The target is a DUF192 domain-containing protein from Archaea.

Target sequence: MAMIQNITKKKHLIKNVKYCNSFISKSLGAMFKRRVDKAYVFPLDFESKYAATIHMMFVFTPLVVLWLNSERVVIDKVLAKPWHVYAPSEPARWVIELPPKHVDHVEIGDYLEFL

Starting minibinder: QTYTIEIDIEEEGLNLNEILDEETLKEIVEKFLKELGAEEVDVEVSVEGGFDIMRIKAVFSDKEAFDKLSKSMLFNVTEEDEDLRVNIELSVNN

Computed backbone of the complex, before any changes:
């Protein structure tokens, strides 16, 4: 029963959450997906720009990508396109990938809670 | 000993016009797979009748890199959608 909540906006974002804690999954969260109905959460060992770089290789749908600091505050957001690479503007401790319908449900500066 | 991943992809309705210099897409895929440990990568890309078609062959000598990538790819493959078809073949060569 993991879910992502936007505490700042007092809204539930999504209930279907997958935690991805492996070398490969940091690069290929939604690989081979044309449709995505879950969120992917990628923890990092420490705040980093480099380790927080994401690849949209083999992803066939746009995704909302959020970068969060150690305090789970959103520090960067993009609507990521297939076959592109994105890095955050500031070091991140978490990367979250969401279905594209959530692009306007989260803004930089929002505090999120997830299990 | 070498390990090969072969990937065949057909996808309908992709917005390839932004990235569809065929040579650029091939270079992106090749660079990505080599960063993941492939020694040789062959990529064929074409657009036919509104479908993007991609065929990829990646050869590894690093078994750990091969195992990690192939496992992730197989775990993520779903075949239920007629507008995206993905086939993956794995082989070992002596």
């Amino acid at each position: 029963m993991a879910m992502i909540q936007n505490i700042t906006k007092k809204k539930h974002l999504i209930k279907n959450v997958k935690y991805c804690n492996s070398f490969i999954s940091k690069s290929l969260g939604a690989m081979f997906k044309r449709r995505v109905d879950k969120a992917y959460v990628f923890p990092l060992d420490f705040e980093s720009k480099y380790a927080a770089t994401i690849h949209m290789m083999f992803v066939f749908t746009p995704l909302v990508v959020l970068w969060l600091n150690s305090e789970r505050v959103v520090i960067d957001k993009v609507l990521a396109k297939p076959w592109h690479v994105y890095a955050p503007s500031e070091p991140a401790r978490w990367v979250i990938e969401l279905p594209p319908k959530h692009v306007d449900h989260v803004e930089i500066g929002d505090y999120l809670e997830f299990l | 000993q070498t390990y090969t991943i072969e990937i065949d992809i057909e996808e309908e309705g992709l917005n390839l016009n932004e990235i569809l210099d065929e040579e650029t897409l091939k270079e992106i895929v090749e660079k990505f797979l080599k960063e993941l440990g492939a020694e040789e990568v062959d990529v064929e890309v074409s657009v036919e009748g509104g479908f993007d078609i991609m065929r990829i062959k990646a050869v590894f000598s690093d078994k750990e890199a091969f195992d990690k990538l192939s496992k992730s790819m197989l775990f993520n493959v779903t075949e239920e959608d007629e507008d995206l078809r993905v086939n993956i073949e794995l082989s070992v060569n002596n």

All structures here are computed, and each verdict on binding comes from a prediction of the interface, not from an experiment.

## Trial 1: Val29 and Met54

Changing the binder's Val29 to Ala and Met54 to Gln is predicted to impair binding severely. In the parent, the best design so far, these residues reach from helix 2 and strand 3 to rest against the target's Trp83. The variant cannot be placed reliably on the target. A shorter side chain and a more polar one probably leave the tryptophan poorly covered.

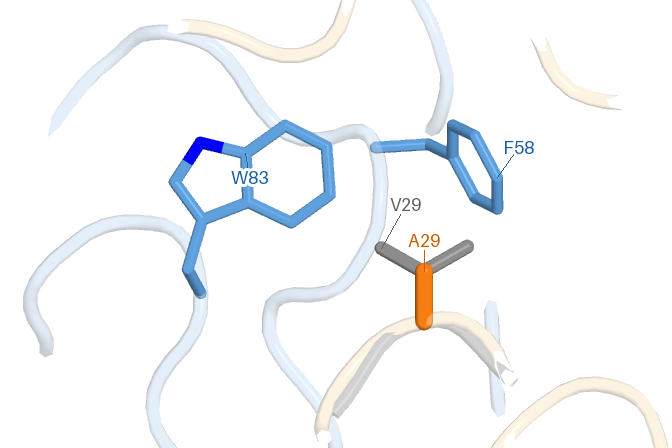
Val29 to Ala near the target's Phe58 and Trp83, overlaid on the parent's pose, with the old side chain gray, the new one orange and target residues blue. The close-ups each come from a single predicted structure, whose polar contacts are dashed; only those that persist from model to model count as bonds in the text.

## Trial 2: Val29 and Asn76

Val29 to Thr and Asn76 to Ala are together expected to enhance affinity. Threonine keeps valine's branched shape but adds a hydroxyl, and it hydrogen bonds to the target's Trp83 while leaning on Phe58. In helix 3, Ala76 gives up a backbone hydrogen bond with the target's Lys33, keeps Met31 and adds Phe32. Either substitution could account for the gain, and both carry forward into the new parent.

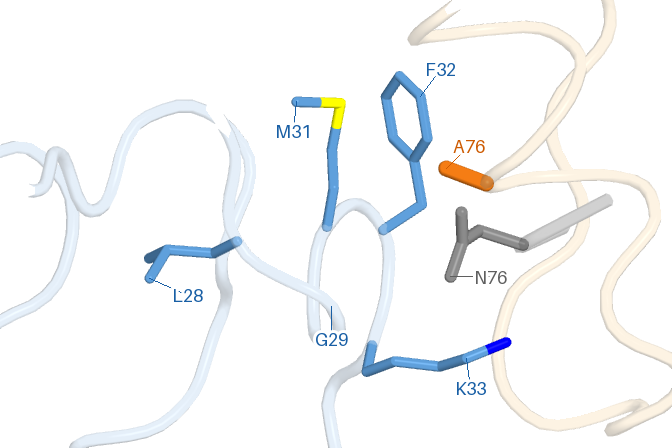
Asn76 to Ala beside the target's Leu28, Met31, Phe32 and Lys33.

## Trial 3: Leu14, Leu25, Ile28 and Leu84

With Leu14 to Lys, Leu25 to Met, Ile28 to Thr and Leu84 to Arg, the design ranks lower. The binder shifts, and Met25 moves from the target's Trp83 to Arg34 and Phe60. Lys14 loses those two partners, and Thr28 only grazes Trp83. Arg84 hydrogen bonds to the target's Met31 backbone but leaves Phe60. Swapping nonpolar side chains for polar ones may cost more than that bond repays.

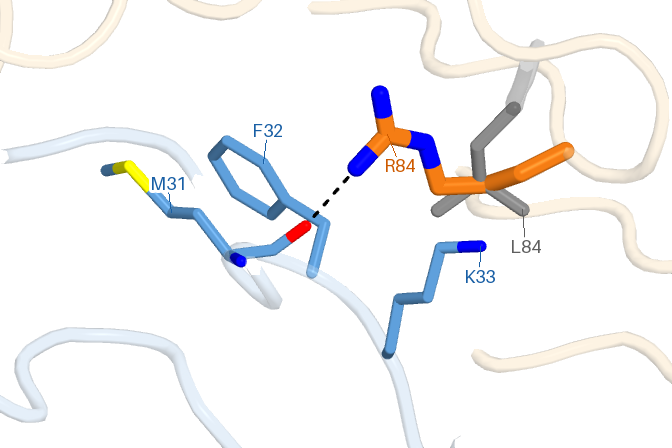
Leu84 to Arg near the target's Met31, Phe32 and Lys33, with the parent overlaid on the new pose.

## Trial 4: Asn15 and Asn17

Predicted binding is much weaker after Asn15 to Tyr and Asn17 to Pro, both in helix 1. Neither asparagine had a lasting target contact. The binder now docks differently, with Tyr15 unengaged and Pro17 brushing the target's Arg35. Lost contacts at these positions cannot explain the drop, though proline may disturb the short helix.

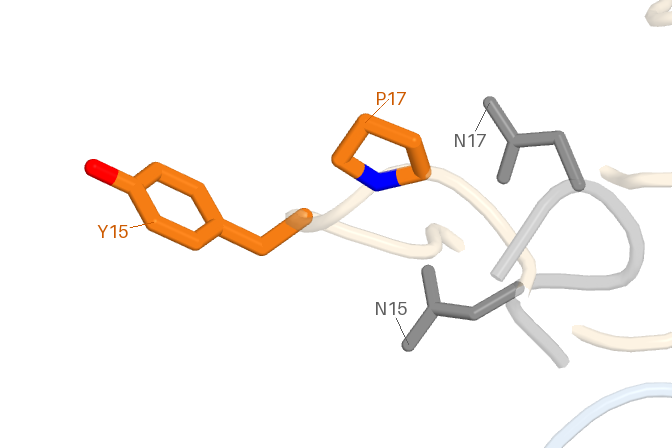
Asn15 to Tyr and Asn17 to Pro, with the parent overlaid on the new pose and no target residue close enough to draw.

## Trial 5: Glu12, Met54, Asp81 and Leu84

Glu12 to Trp, Met54 to Val, Asp81 to Leu and Leu84 to Ile have a negative predicted effect. Trp12 gains a backbone hydrogen bond with the target's Arg34, Ile84 adds Lys33 and Arg34, and Leu81 stays peripheral. However, the shorter Val54 no longer reaches the target's Trp83, and the binder's Ile19 loses it too. Uncovering that ring may outweigh the additions.

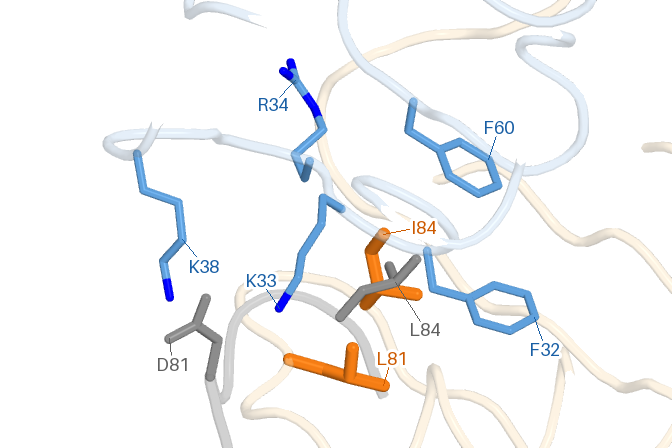
Leu84 to Ile and Asp81 to Leu near the target's Phe32, Lys33, Arg34, Lys38 and Phe60.

## Trial 6: Phe32, Phe75, Val77 and Glu79

Four binder substitutions, Phe32 to Glu, Phe75 to Ala, Val77 to Ala and Glu79 to Asp, are expected to reduce affinity. In helix 2, Glu32 hydrogen bonds to the target's His55 and keeps Met57, but loses Phe58. Asp79, a carbon shorter than glutamate, drops the salt bridge to the target's Lys18. Both losses are plausible causes, while the alanines change few contacts.

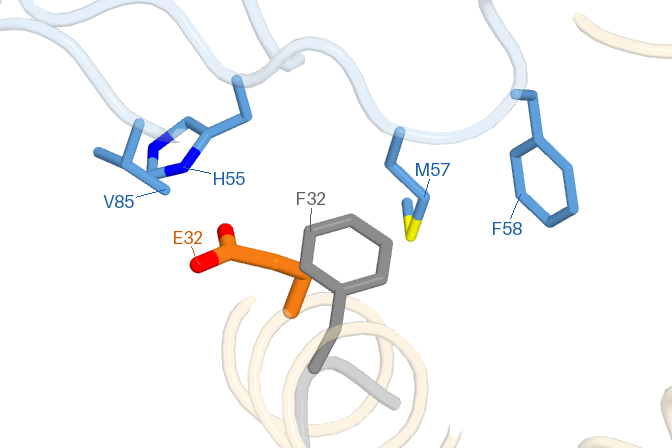
The binder's Phe32 to Glu beside the target's His55, Met57, Phe58 and Val85.

## Trial 7: Leu14, Ile28, Ser61 and Phe75

The design ranks far lower with Leu14 to Lys, Ile28 to Leu, Ser61 to Lys and Phe75 to Ala. In a different pose, Lys14 lies against the target's Arg35 instead of Arg34 and Phe60. Leu28 loses the target's Met57 and just skims Trp83, while Lys61 and Ala75 stay clear. Lysine may be a poor match for this arginine-rich loop.

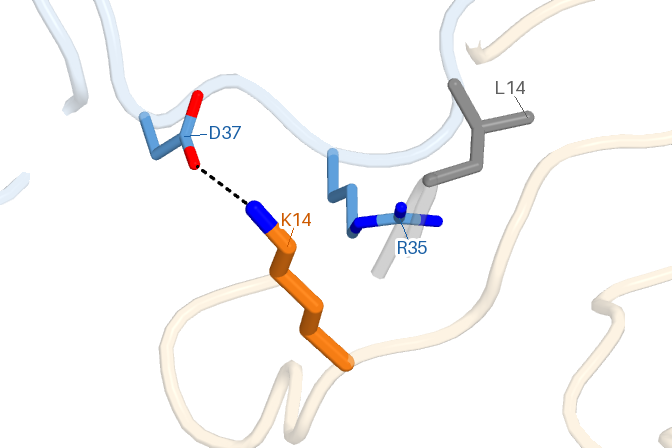
Leu14 to Lys near the target's Arg35 and Asp37, with the parent overlaid on the new pose.

## Trial 8: Ile19 and Ile28

Ile19 to Phe and Ile28 to Val leave predicted binding essentially unchanged. The larger Phe19, in helix 1, keeps the target's Pro82 and Trp83 and extends to Phe60. The smaller Val28 keeps Met57 but lets go of Trp83. Gain and loss may cancel, and the parent stays as it is.

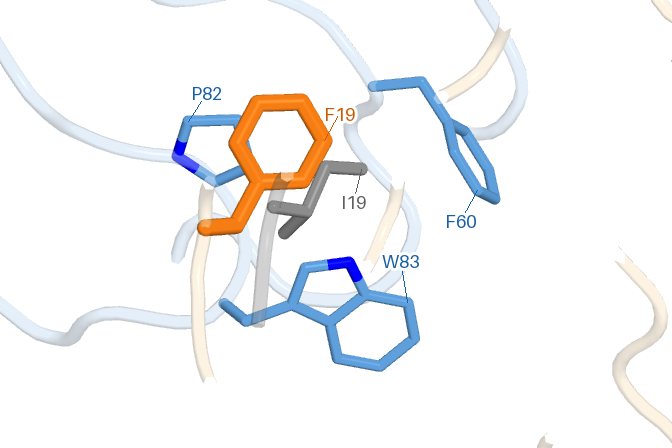
Ile19 to Phe among the target's Phe60, Pro82 and Trp83.

## Trial 9: Leu16 and Lys71

Leu16 to Ala with Lys71 to Arg is predicted to impair binding. Leu16 sat against the target's Phe60, whereas Lys71 only brushed Phe23. Neither replacement holds a target contact, and the pose changes. The leucine's bulk seems the likelier loss, since lysine to arginine preserves the charge.

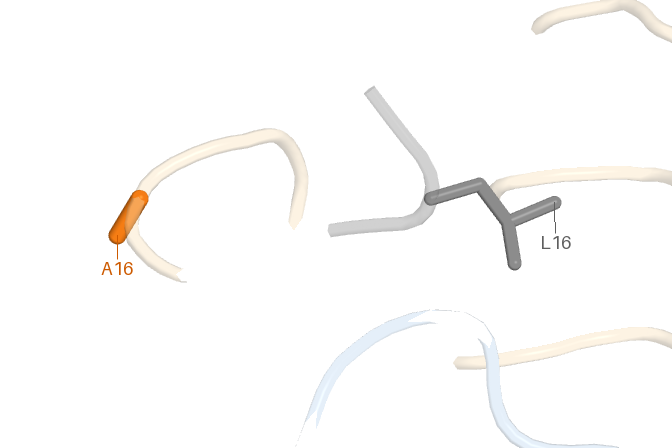
Leu16 to Ala, with the parent overlaid on the new pose and no target residue close enough to draw.

## Trial 10: Leu14, Phe32, Met54 and Ala76

For Leu14 to Ile, Phe32 to Glu, Met54 to Ile and Ala76 to Gly, the predicted effect is strongly negative. No dependable docking arrangement emerges. In the parent, these binder residues cover the target's Phe60, Phe58, Trp83 and Phe32, respectively. Disturbing so much aromatic packing at once may be too costly, and glycine could also loosen helix 3.

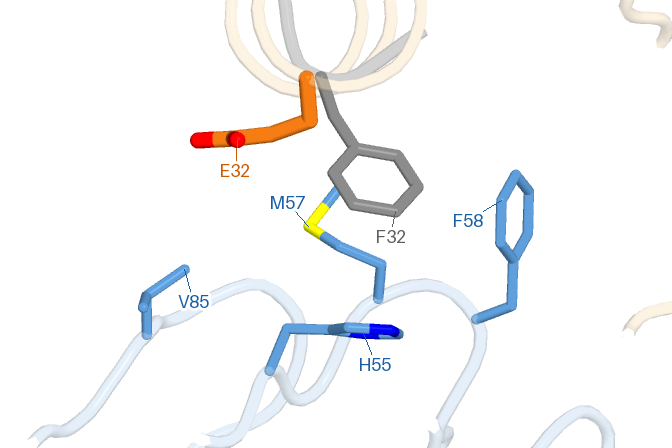
The binder's Phe32 to Glu near the target's His55, Met57, Phe58 and Val85, overlaid on the parent's pose.

## Trial 11: Asn15, Leu25, Ile28 and Glu80

Asn15 to Tyr, Leu25 to Ile, Ile28 to Lys and Glu80 to Ala make predicted binding stronger. Where Asn15 was idle, the broad tyrosine ring lies against the target's Arg34, Phe60, Thr61 and Pro82. Lys28 gives up Met57 but rests on the target's Trp83 and hydrogen bonds to its backbone, a good use of a long chain with a polar tip. Ile25 keeps Trp83, and Ala80 grazes the target's Phe32.

The credit cannot be divided, and all four carry forward into the new parent. Tyr15 also appeared in trial 4, which suggests that Pro17 was the problem there, or that the tyrosine needs these companions.

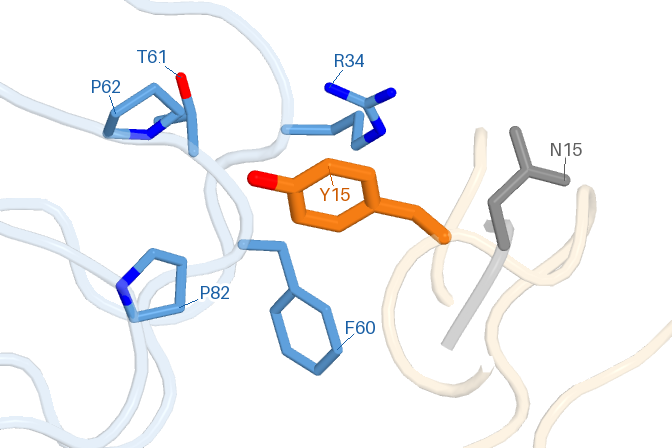
Asn15 to Tyr against the target's Arg34, Phe60, Thr61, Pro62 and Pro82.

## Trial 12: Asn17 and Met73

Asn17 to Pro and Met73 to Ala are expected to reduce affinity sharply. The variant has no trustworthy pose. From helix 3, Met73 spanned the target's Met31 and Phe58, which alanine is probably too short to do. Pro17 also featured in an earlier large drop, so either could be responsible.

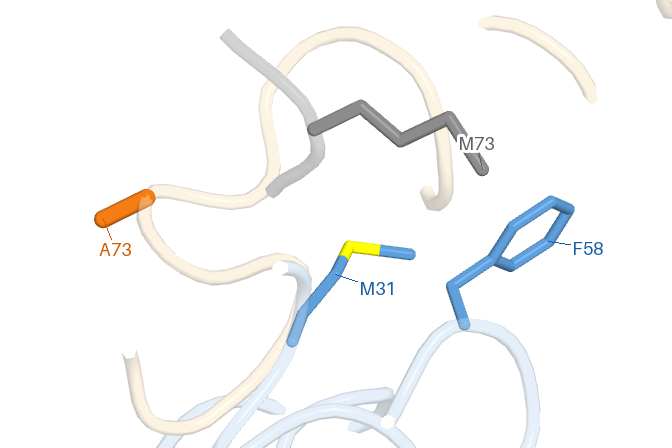
Met73 to Ala near the target's Met31 and Phe58, overlaid on the parent's pose.

## Trial 13: Ile19, Leu20, Lys28 and Phe32

Combining Ile19 to Asp, Leu20 to Ile, Lys28 to Ile and Phe32 to Glu ranks far below the parent. The binder settles into another pose. Asp19 leaves the target's Pro82, Ile20 and Ile28 leave Trp83, and Glu32 moves from His55, Met57 and Phe58 to Lys81, Pro82 and His84. Placing acids at two nonpolar contacts may drive the rearrangement.

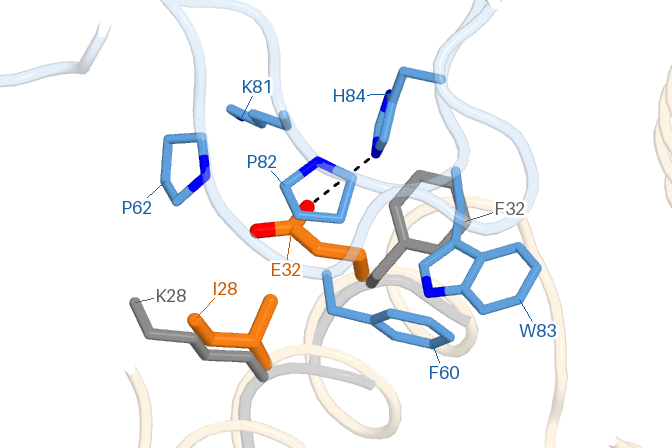
The binder's Phe32 to Glu and Lys28 to Ile near the target's Phe60, Lys81, Pro82, Trp83 and His84, with the parent overlaid on the new pose.

## Trial 14: Phe32 and Met54

The binder's Phe32 to Thr and Met54 to Ile weaken predicted binding. Ile54 still meets the target's Trp83, and Thr32 keeps His55 and Met57, but it falls short of Phe58. Glutamate lost the same contact in trial 6, suggesting that this position benefits from a large ring, though it was never changed alone.

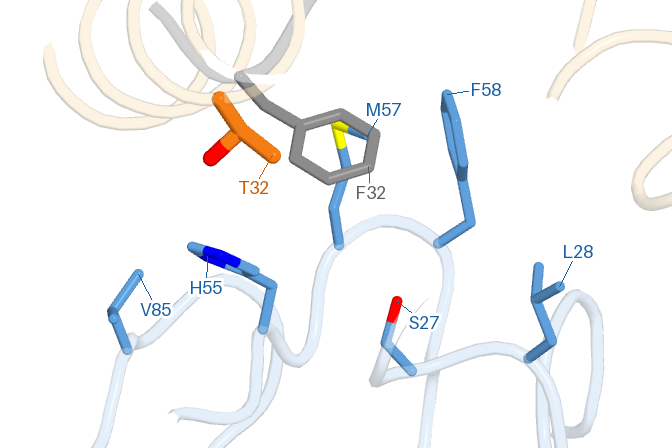
The binder's Phe32 to Thr near the target's Leu28, His55, Met57 and Phe58.

## Trial 15: Ile9 and Lys28

The predicted effect of Ile9 to Thr and Lys28 to Glu is negative. In strand 1, Ile9 nestled against the target's Phe32 and Phe58, while the smaller, polar threonine only skims Phe32 and Phe60. Glu28 touches the target's Met57 but loses Trp83, hydrogen bond included. Unlike lysine, a carboxylate cannot donate to a backbone carbonyl, which may explain that loss.

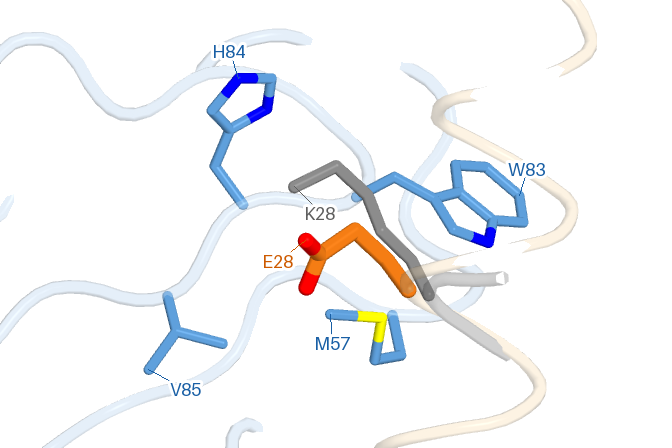
Lys28 to Glu beside the target's Met57, Trp83, His84 and Val85.

## Trial 16: Tyr15, Glu35, Lys68 and Leu69

Tyr15 to Phe, Glu35 to Pro, Lys68 to Tyr and Leu69 to Ile are predicted to impair binding greatly. Phe15 lacks only the hydroxyl, yet keeps just the target's Phe60, losing Arg34, Thr61 and Pro82. Tyr68 and Ile69 both part from the target's Ile24. Pro35 loses only a glancing contact with His55 but may distort helix 2, so the hydroxyl's own worth is unresolved.

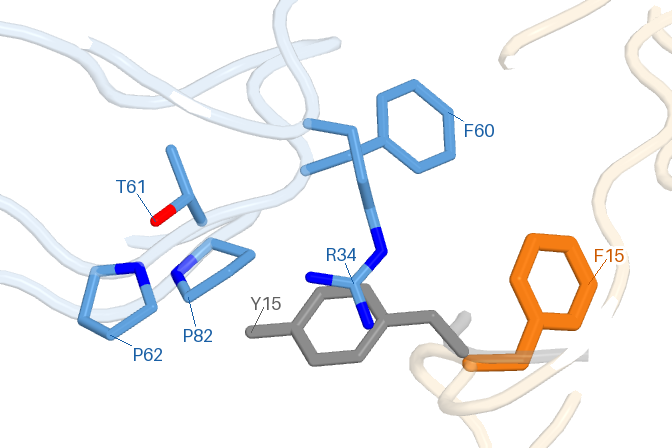
Tyr15 to Phe near the target's Arg34, Phe60, Thr61, Pro62 and Pro82.

## Trial 17: Leu84 and Val86

With Leu84 to Phe and Val86 to Tyr, both in strand 4, predicted binding is much weaker. Phe84 keeps the target's Phe32 and Phe60 and adds Arg34, but Tyr86 loses Phe32. Elsewhere, the binder's Ile9 loses Phe58 and Tyr15 loses Arg34. The two rings may crowd a site that suits smaller aliphatic side chains.

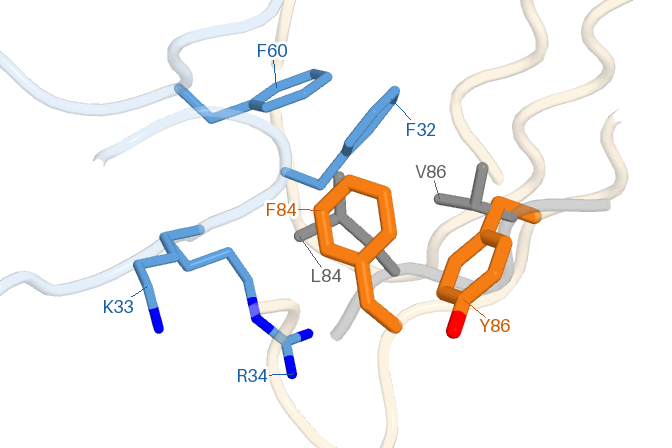
Leu84 to Phe and Val86 to Tyr near the target's Phe32, Lys33, Arg34 and Phe60.

## Trial 18: Ile19 and Met54

Ile19 to Gly with Met54 to Ile ranks lower. Ile54 keeps the target's Trp83 and even adds Phe60, but Gly19 has no side chain to offer Pro82. Glycine may also loosen helix 1, where Tyr15 slips off the target's Arg34. Still, every variant replacing Met54 ranks lower, so the isoleucine may contribute.

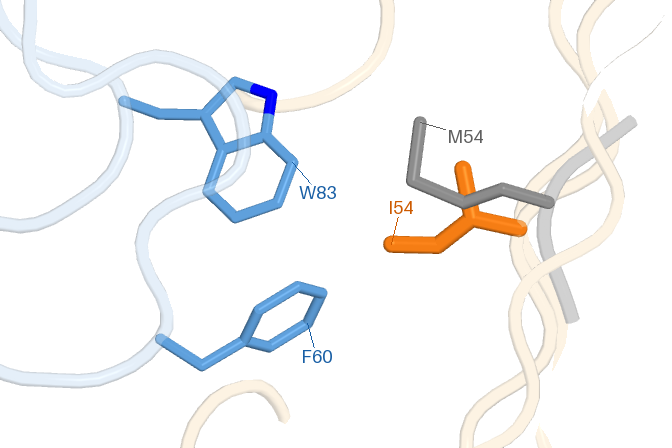
Met54 to Ile beside the target's Phe60 and Trp83.

## What this target wants from a binder

The best design comes from trial 11 and is predicted to bind far more strongly than the start, with a confidently modelled interface. It carries Asn15 to Tyr, Leu25 to Ile, Ile28 to Lys, Val29 to Thr, Asn76 to Ala and Glu80 to Ala.

Final sequence: QTYTIEIDIEEEGLYLNEILDEETIKEKTEKFLKELGAEEVDVEVSVEGGFDIMRIKAVFSDKEAFDKLSKSMLFAVTEADEDLRVNIELSVNN

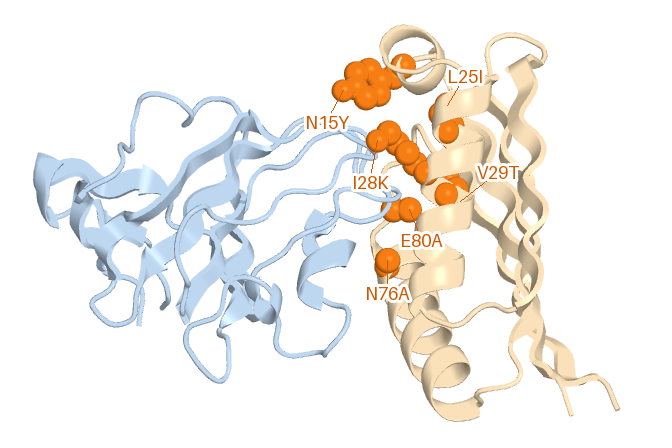
The whole final complex, with the target pale blue, the binder pale orange and side chains that differ from the start as orange spheres.

The predictions favor close nonpolar packing around the aromatic residues in the target's loops, although substitutions always came in groups and individual roles are inferred. The target's Trp83 takes the binder's Leu16, Leu20, Ile25 and Met54, with hydrogen bonds from Lys28 and Thr29. The target's Phe58 suits a ring at binder position 32, supported by Ile9, Ile56 and Met73. The target's Phe32 suits aliphatic partners: Ile9, Ala76, Val77, Leu84 and Val86. Around the target's Phe60 and Pro82, the favored design places Tyr15 with nonpolar neighbors at 16 and 19.

At the rim, the binder's Lys68 and Leu69 cover the target's Ile24, while the acidic Glu79, Asp81 and Asp83 pair with the target's Lys18, Lys33 and Arg35, respectively.

The predictions argue against acids at binder positions 19, 28 and 32, lysine at 14, and trimming the side chains at 9, 16, 19, 32 or 73. They also disfavor replacing Met54, putting rings at both 84 and 86, and introducing proline or glycine into the helices.